# Mutating a minibinder against a DUF4258 protein

The target is a DUF4258 domain-containing protein from Micrococcus.

Target sequence: MRLILTKHVRDRLRERGITADEVHEVLTPHRVLQSRPGDGPGKAVYLVELPSGRRIEVVTAPPIADAPPSGRVRVVTAWVYGDTA

Starting binder sequence: QTKVQRLMLRVAREKGSEKGLKVINKLLNNGPVTDEELKDKKVARFLAKVFKALEKELGLSSFDELPEEAQDVFFEVLSVFDMSEAEFIALANQ

Backbone model:
Amino acid sequence: MRLILTKHVRDRLRERGITADEVHEVLTPHRVLQSRPGDGPGKAVYLVELPSGRRIEVVTAPPIADAPPSGRVRVVTAWVYGDTA
Amino acid sequence: QTKVQRLMLRVAREKGSEKGLKVINKLLNNGPVTDEELKDKKVARFLAKVFKALEKELGLSSFDELPEEAQDVFFEVLSVFDMSEAEFIALANQ
């Protein structure tokens, strides 16, 4: 699995205090704390903890579990856990 | 520019959207594209139709089979709309 962050997503995460490098580091199957389906087909939400100790939720397309072994998984968006219901 | 990028531009020209072609060219050349340019629903639908034409020309069955440089162009549009690939493909059917 390769994690992909577009320029748009990187810019939006930076505005929220989240770096692409942090997401690359923590968004791995063994570090996911919780998961749930996304708000549309082909998306899932993952709760992870940043190196700083902050928790974030990350939306991916496709869900990580559905990606082929060498497939690309795109980060759709992310936010700090608890800031948005 | 790769052979896939040239095919993508040819298909886009055949579809005839000046706005859509401008956006594709900017994305392929790492030029500045504003959120306003990408948020245009007509541009998004045009790009979904370009994808469907590429899929047909290349004999693909899924988004993942596109060369990575072509995927990256579409990913920027998907990111603006918070879309999955499935949601994007549905635009081509409208």
């Amino acid at each position: 699995m390769r994690l992909i962050l577009t320029k748009h997503v990187r810019d939006r995460l930076r505005e929220r205090g989240i770096t692409a490098d942090e997401v690359h580091e923590v968004l791995t199957p063994h570090r996911v704390l919780q998961s749930r389906p996304g708000d549309g087909p082909g998306k899932a939400v993952y709760l992870v903890e940043l190196p700083s100790g902050r928790r974030i939720e990350v939306v991916t397309a496709p869900p990580i579990a559905d990606a082929p072994p060498s497939g690309r998984v795109r980060v759709v968006t992310a936010w700090v856990y608890g800031d948005t219901a | 520019q790769t052979k896939v990028q040239r095919l993508m531009l040819r298909v886009a020209r055949e579809k005839g959207s000046e706005k859509g072609l401008k956006v594709i060219n900017k994305l392929l050349n790492n030029g500045p594209v504003t959120d306003e340019e990408l948020k245009d629903k007509k541009v998004a639908r045009f790009l979904a139709k370009v994808f469907k034409a590429l899929e047909k020309e290349l004999g693909l069955s899924s988004f993942d089979e596109l060369p990575e440089e072509a995927q990256d162009v579409f990913f920027e549009v998907l990111s603006v709309f918070d879309m999955s690939e499935a949601e994007f493909i549905a635009l081509a059917n409208q």

All structures and binding outcomes here are computed predictions, not measurements.

## 1. I24→L

Q: I24, in binder helix 2, has no steady contact with the target. How does I24→L compare with the starting design?

A: It is inferior by the score, so the start remains the working design. The variant cannot be placed confidently on the target. Moving the side chain's branch point may disturb the binder's own packing, but the contacts offer no explanation.

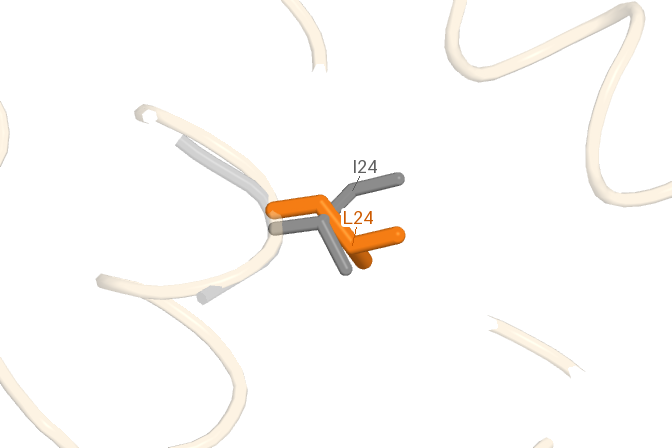
I24→L overlaid on the earlier pose, with the old side chain gray and the new one orange; target residues, blue in close-ups, are too distant to appear. Dashes in these pictures mark polar contacts in a single prediction; the text counts only contacts that most of the models share.

## 2. K3→A

Q: K3, in binder helix 1, also lacks a steady target partner. What follows from K3→A?

A: The score is about level, and the working design keeps K3. Alanine finds no partner either, suggesting that this positive charge matters little to the interface.

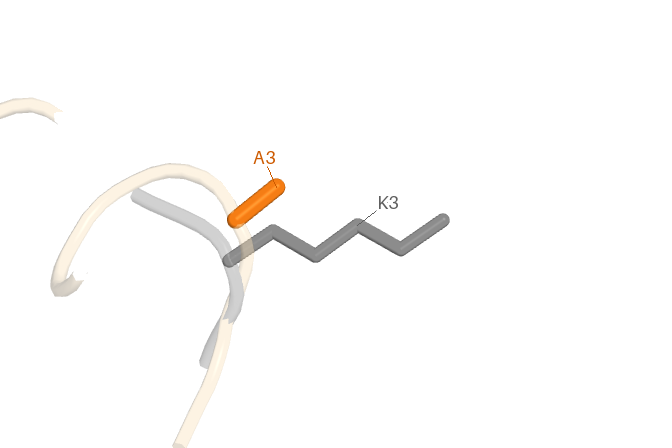
K3→A, with no target residue near enough to draw.

## 3. F81→H

Q: F81 lies in binder helix 5 without consistently touching the target. How does F81→H fare?

A: This variant is superior by the score and becomes the working design. H81 makes no steady target contact, and neighboring D82 stops packing against target V76. Neither observation explains why the smaller, more polar ring is favored.

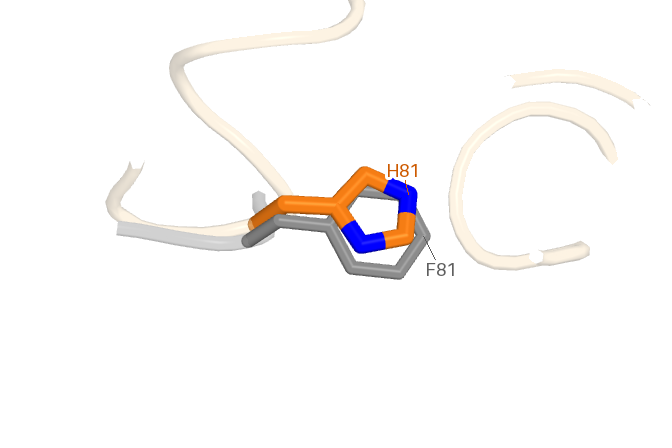
F81→H, with no target residue within drawing range.

## 4. E87→D

Q: E87, in binder helix 6, forms a salt bridge with target K43, rests against target P41 and sits near the like charge of target D39. What does E87→D do?

A: By the score it is far inferior, and E87 stays. No reliable pose emerges. Aspartate keeps the charge but is one methylene shorter, so it may reach target K43 poorly while still being repelled by target D39.

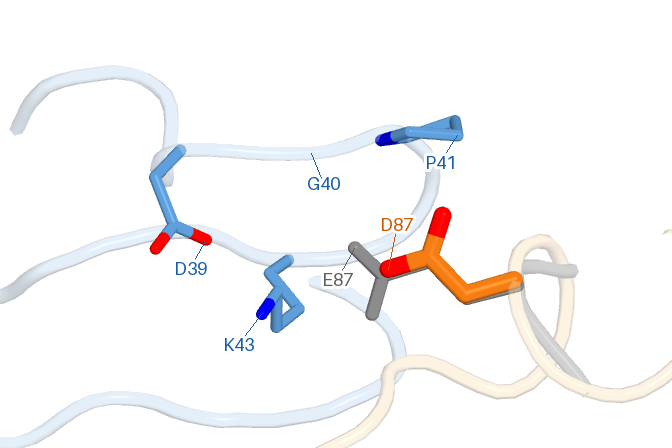
E87→D overlaid on the earlier pose, beside target D39, G40, P41 and K43.

## 5. Q71→F/L78→Y

Q: In helix 5 of the working design, Q71 grazes target R72 and L78 lies against target R74. What comes of Q71→F/L78→Y?

A: The pair is far inferior by the score and is dropped. The binder's placement becomes uncertain. Aromatic rings can stack on arginine, but these may be too bulky for the space. Their separate effects are unknown.

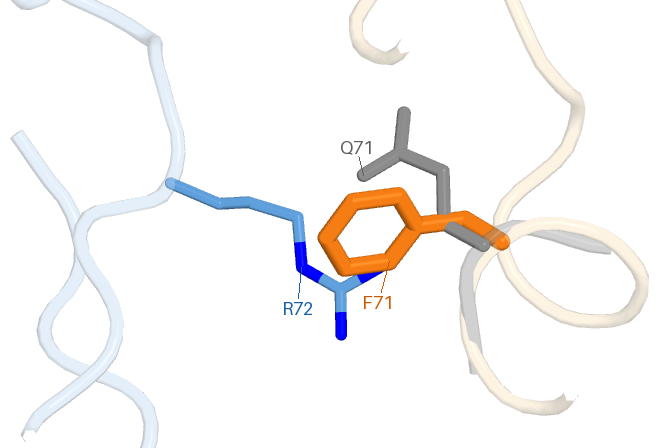
Q71→F overlaid on the earlier pose, beside target R72.

## 6. E68→W

Q: E68, in binder helix 5, makes a salt bridge with target R2 and leans on target R72. How does E68→W compare?

A: Tryptophan is far inferior by the score, so E68 remains. There is no dependable model of the complex. A likely cause is that a large neutral ring cannot supply the negative charge that suits these arginines on the target's strands.

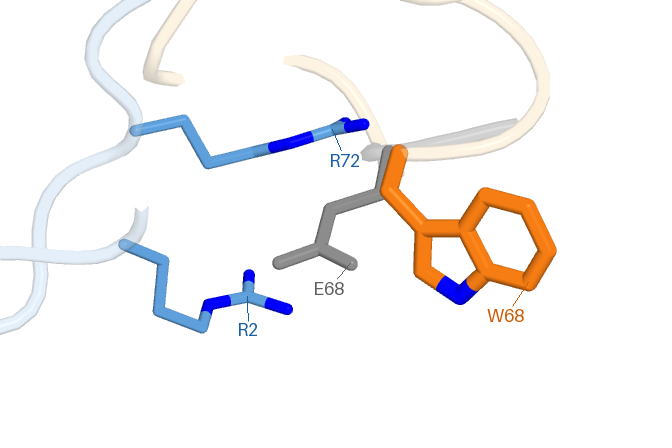
E68→W overlaid on the earlier pose, with target R2 and R72.

## 7. E68→K/A86→I/E87→W

Q: Binder E68 pairs with target R2, while in helix 6, A86 touches target P41 and E87 pairs with target K43. What is the effect of E68→K/A86→I/E87→W?

A: The result is far inferior by the score, and nothing is kept. The variant has no trustworthy pose. Losing both acids, and putting a lysine near target R2, probably spoils the charge match. The isoleucine cannot be judged separately.

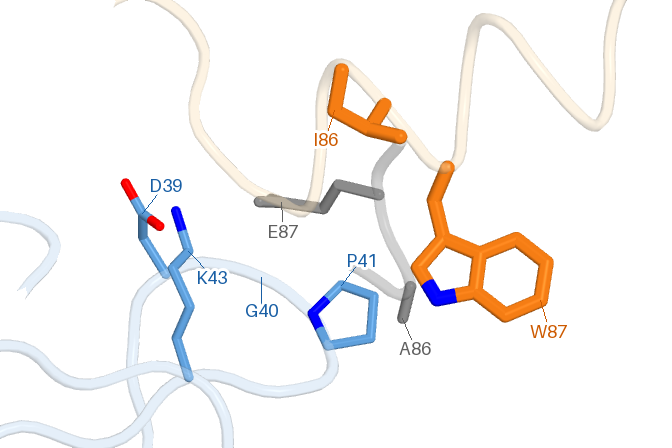
E87→W and A86→I overlaid on the earlier pose, with target D39, G40, P41 and K43.

## 8. Q71→D/D82→E/E87→K

Q: Binder Q71 brushes target R72. D82, in a binder loop, forms a salt bridge with target R12 and a backbone hydrogen bond with target K43, the partner of binder E87. How does Q71→D/D82→E/E87→K perform?

A: It is far inferior by the score, leaving the working design unchanged. No convincing placement is found. Lysine at binder position 87 would be expected to repel target K43, although the other mutations may contribute.

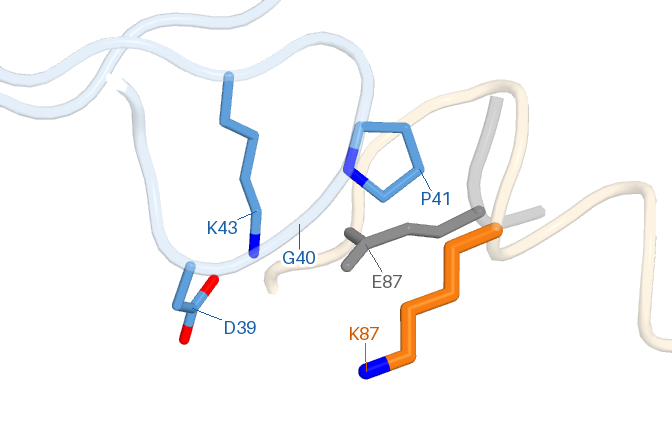
E87→K overlaid on the earlier pose, near target D39, G40, P41 and K43.

## 9. F75→L/A86→L/E87→G

Q: F75, in binder helix 5, sits against target I4 and R74. Binder A86 and E87 both touch target P41, and E87 also pairs with target K43. What happens with F75→L/A86→L/E87→G?

A: Far inferior by the score, this variant is set aside. Its pose is unresolved. Glycine removes the acid and can loosen a helix, while leucine lacks the broad face of F75. Either could matter, but no mutation is isolated.

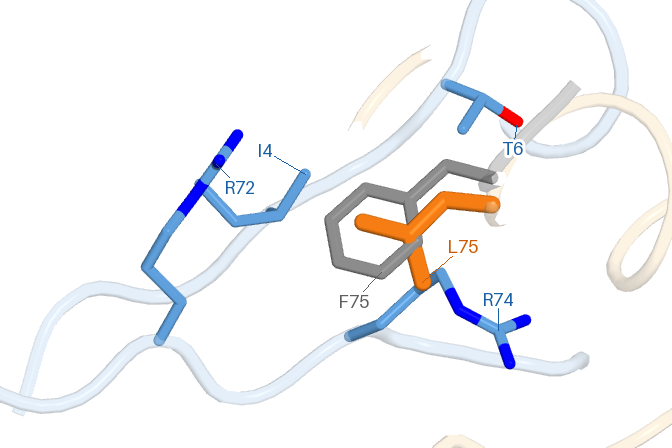
F75→L overlaid on the earlier pose, among target I4, T6, R72 and R74.

## 10. T2→S/S79→D

Q: Binder loop residue T2 has no steady target contact. S79, in helix 5, hydrogen-bonds to target T6 and nestles against target T6 and H8. Where does T2→S/S79→D stand?

A: It is far inferior by the score and is not carried forward. The complex is too uncertain to assign contacts. A larger, charged residue may not fit the serine's site without shifting the helix, though T2→S cannot be excluded.

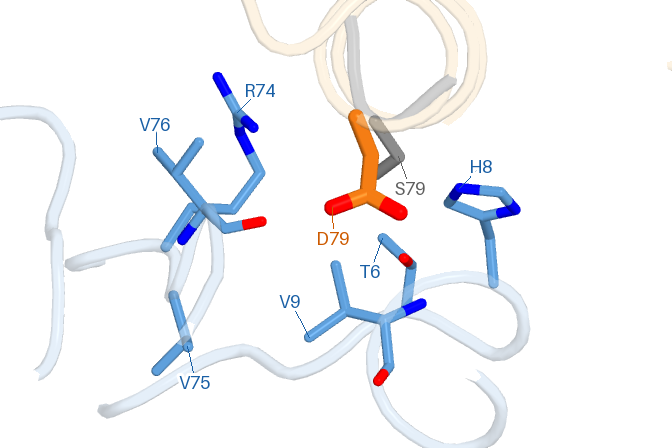
S79→D overlaid on the earlier pose, with target residues including T6, H8, V9 and R74.

## 11. L78→M

Q: L78, in binder helix 5, rests on target R74. What does L78→M bring?

A: Methionine is inferior by the score, and L78 stays. M78 still meets target R74, and binder E76 gains hydrogen bonds to the backbone of target K7 and H8, plus packing against K7. However, binder D72 loses its salt bridge with target R72, and binder A86 leaves target P41. The flexible, unbranched chain may let the binder settle differently, giving up more than it gains.

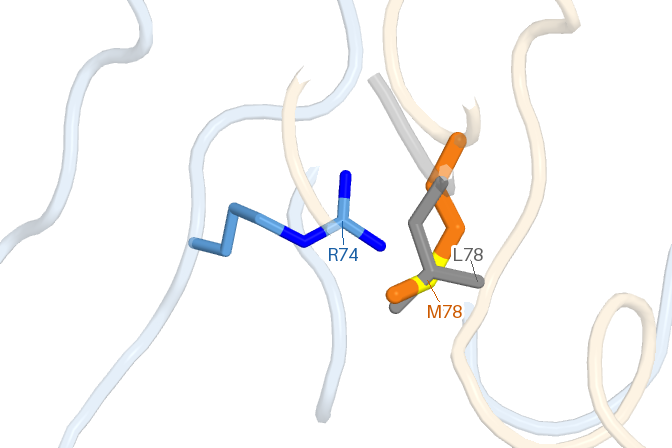
L78→M beside target R74.

## 12. S84→N

Q: S84, in the loop between binder helices 5 and 6, hydrogen-bonds to the backbone of target P41 and fits against target G42 and K43. How does S84→N fare?

A: This single mutation is far inferior by the score, so S84 is retained. No reliable pose results. Asparagine can also donate hydrogen bonds, but its amide probably needs more room than this close approach to the target backbone allows.

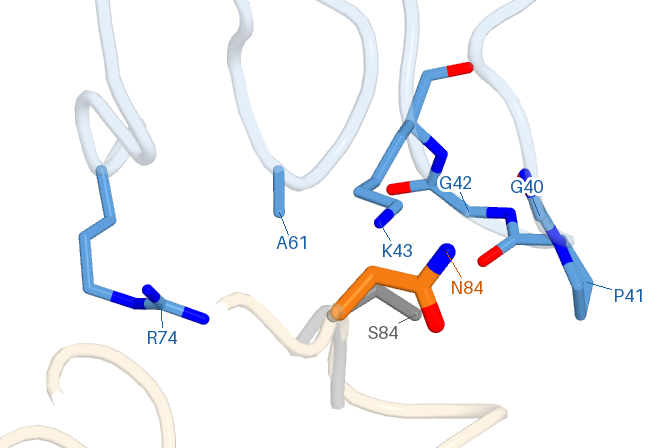
S84→N overlaid on the earlier pose, with target residues including P41, G42 and K43.

## 13. F75→D/S84→F

Q: Binder F75 contacts target I4 and R74, and binder S84 meets the target loop from P41 to K43. What results from F75→D/S84→F?

A: By the score the combination is far inferior, and it is discarded. Its position on the target is uncertain. Phenylalanine at 84 probably crowds the loop, as inferred for asparagine, while aspartate at 75 gives up a nonpolar surface. Both may be costly.

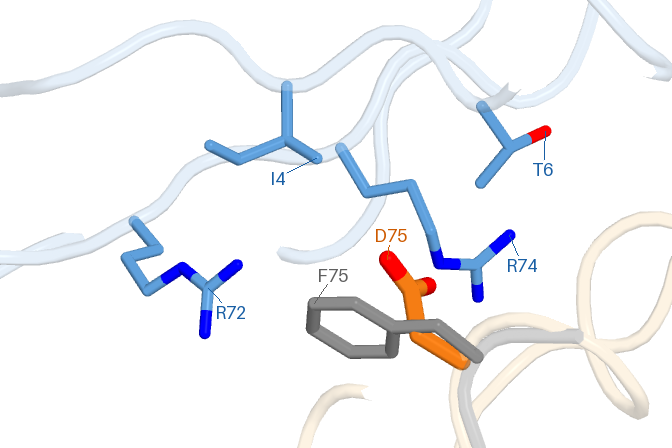
F75→D overlaid on the earlier pose, with target I4, T6, R72 and R74.

## 14. E87→Q

Q: Binder E87 touches target P41 and lies near both an opposite charge, target K43, and a like one, target D39. What is the outcome of E87→Q?

A: Glutamine is far inferior by the score, and the working design keeps E87. The variant cannot be placed with confidence. Glutamine preserves length without charge, whereas aspartate preserves charge without length, so the pairing with target K43 appears to need both.

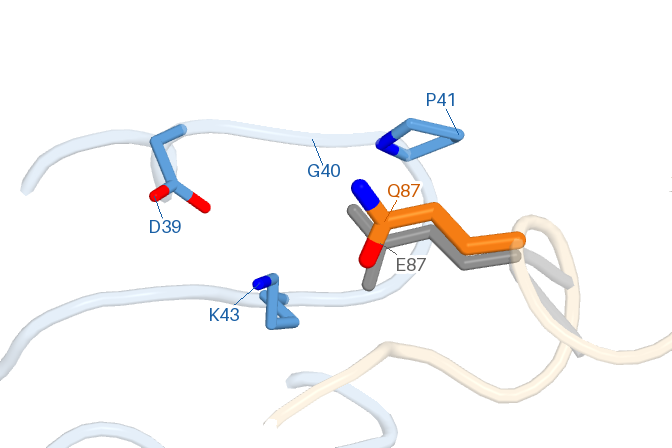
E87→Q overlaid on the earlier pose, beside target D39, G40, P41 and K43.

## 15. K52→L/A86→Q

Q: K52, in binder helix 4, has no steady target partner, and A86, in helix 6, touches target P41. How does K52→L/A86→Q compare?

A: The pair is superior by the score, and both mutations enter the working design. L52 has no steady target contact, while Q86 still rests on target P41. Glutamine may cover the proline better, or leucine may stabilize its helix, but the unchanged contacts do not settle it.

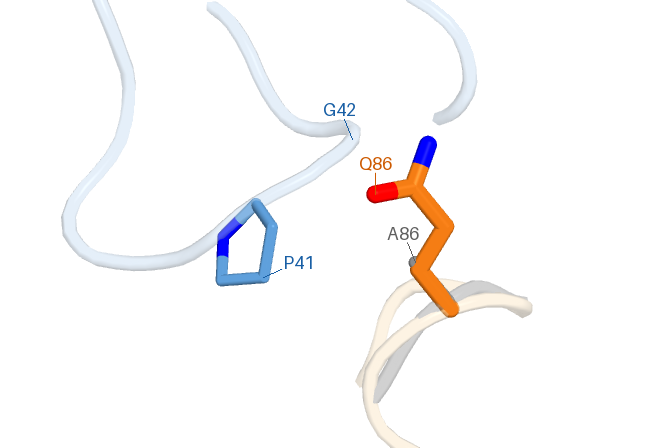
A86→Q beside target P41 and G42.

## 16. V80→A/E87→N

Q: V80, in binder helix 5, leans on target H8, and binder E87 pairs with target K43. What follows from V80→A/E87→N?

A: The variant is far inferior by the score, and neither mutation is kept. No dependable pose appears. Asparagine lacks both glutamate's charge and its reach, which could be explanation enough, so the effect of trimming V80 is unknown.

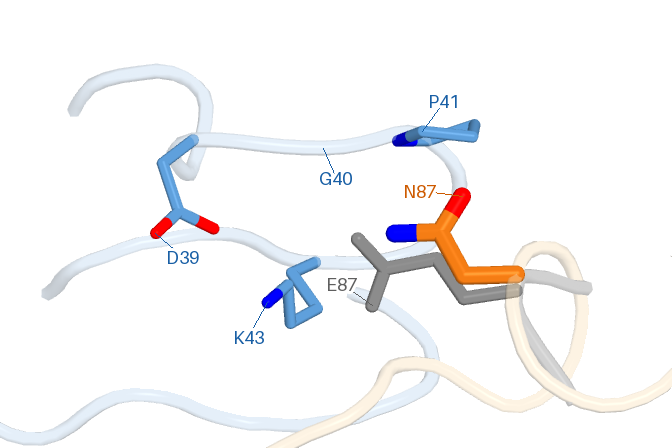
E87→N overlaid on the earlier pose, near target D39, G40, P41 and K43.

## 17. L52→K/F75→D/S79→D

Q: Binder L52 has no steady target contact, F75 meets target I4 and R74, and S79 meets target T6 and H8. How does L52→K/F75→D/S79→D perform?

A: It is far inferior by the score, and the working design stands. Binder D75 touches target T6 and R74 and forms a salt bridge with target R72. Binder D79 hydrogen-bonds to target T6, packs against target T6 and V9, and makes a backbone hydrogen bond with target R12 and a salt bridge with target R74.

Meanwhile, binder E68 loses target R2 and R72, binder D72 loses its bridge to R72, and position 75 no longer covers target I4. The new acids may shift the binder, displacing existing charge pairs. The reversion at 52 may also contribute.

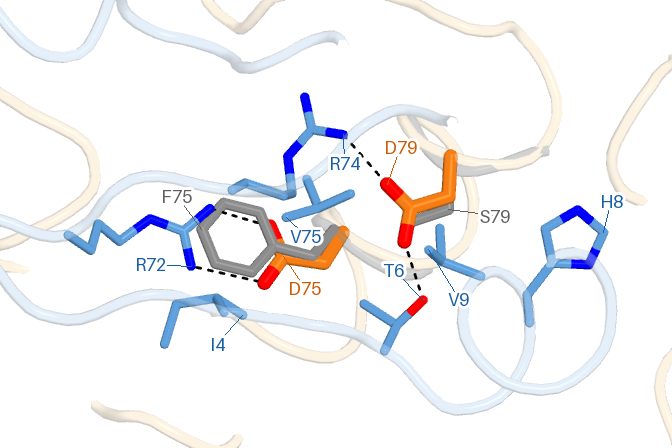
S79→D and F75→D among target I4, T6, H8, V9, R72, R74 and V75.

## 18. Q5→A/L47→F/D64→A

Q: Binder Q5 (helix 1) and L47 (helix 4) lack steady target contacts, and binder loop residue D64 only skims target P68. What does Q5→A/L47→F/D64→A do?

A: Superior by the score, it becomes the working design. None of the new residues consistently touches the target, so contacts do not explain the gain. An effect on the binder's own fold is possible, with no single mutation creditable.

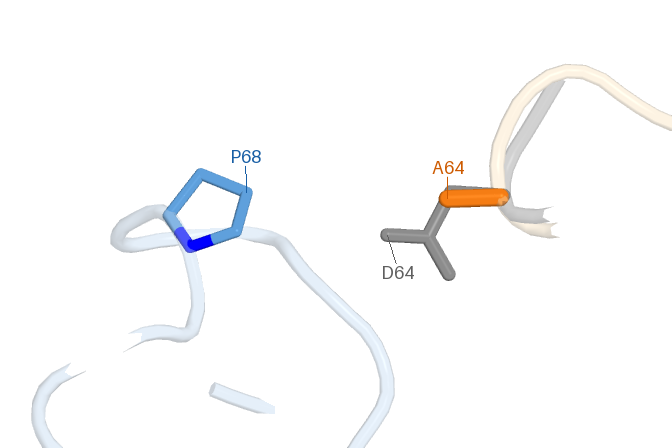
D64→A near target P68.

## 19. F51→A/V80→Y

Q: F51, in binder helix 4, has no steady target partner, while V80, in helix 5, rests against target H8. What comes of F51→A/V80→Y?

A: This variant is superior by the score, and both mutations are kept. Y80 still packs against target H8. Binder E87 gains contact with target G40, while binder D35 loses its hydrogen bond to target H8. Tyrosine may offer the histidine a broader surface than valine does, but its effect cannot be separated from that of F51→A.

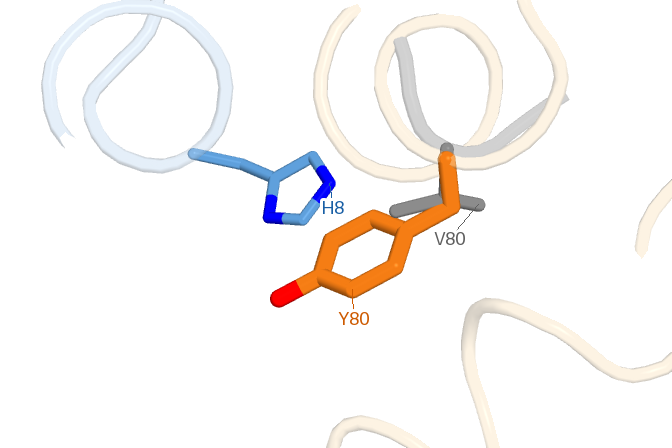
V80→Y beside target H8.

## The final design

The best design overall is variant 19: QTKVARLMLRVAREKGSEKGLKVINKLLNNGPVTDEELKDKKVARFFAKVALALEKELGLSSFAELPEEAQDVFFEVLSYHDMSEQEFIALANQ

It carries Q5→A/L47→F/F51→A/K52→L/D64→A/V80→Y/F81→H/A86→Q. It is far superior to the start by the score, and its interface is predicted with confidence.

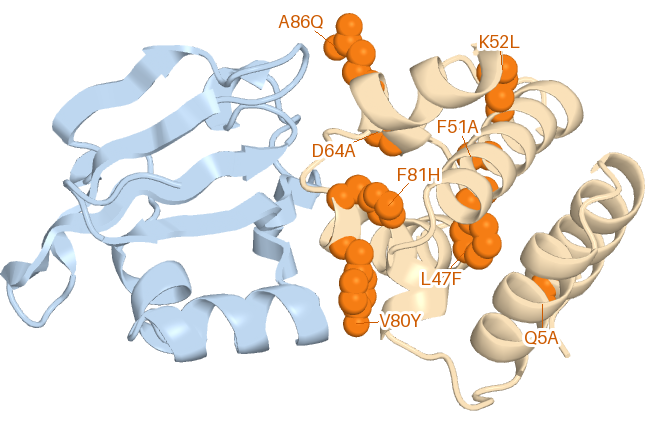
The final complex, with the target pale blue, the binder pale orange and side chains that differ from the start as orange spheres.

## What this target wants

The predictions favor well-placed acids facing the target's basic residues. Binder E68, D72, D82, E85 and E87 pair with target R2, R72, R12, R74 and K43, respectively. The evidence is clearest for glutamate at 87, where neither aspartate nor glutamine substitutes. Binder D72 and E85 are never mutated, so their roles rest on modelled contacts alone.

Around these pairs, the favored binder keeps nonpolar F75 against target I4 and R74, L78 against target R74, and Q71 hydrogen-bonded to target R72. Small serines at 79 and 84 supply hydrogen bonds to target T6 and the backbone of target P41. Larger side chains fit at binder positions 80 and 86, with tyrosine on target H8 and glutamine on target P41, though each arrives with another mutation. Every improved variant also changes a position without steady target contact.

The predictions disfavor shortening or neutralizing binder E87, enlarging S84, and placing tryptophan at 68 or methionine at 78. Combinations with aspartate at 75 or 79 also fare poorly, even when new salt bridges form. Positions without target contacts need care too, as binder I24→L shows.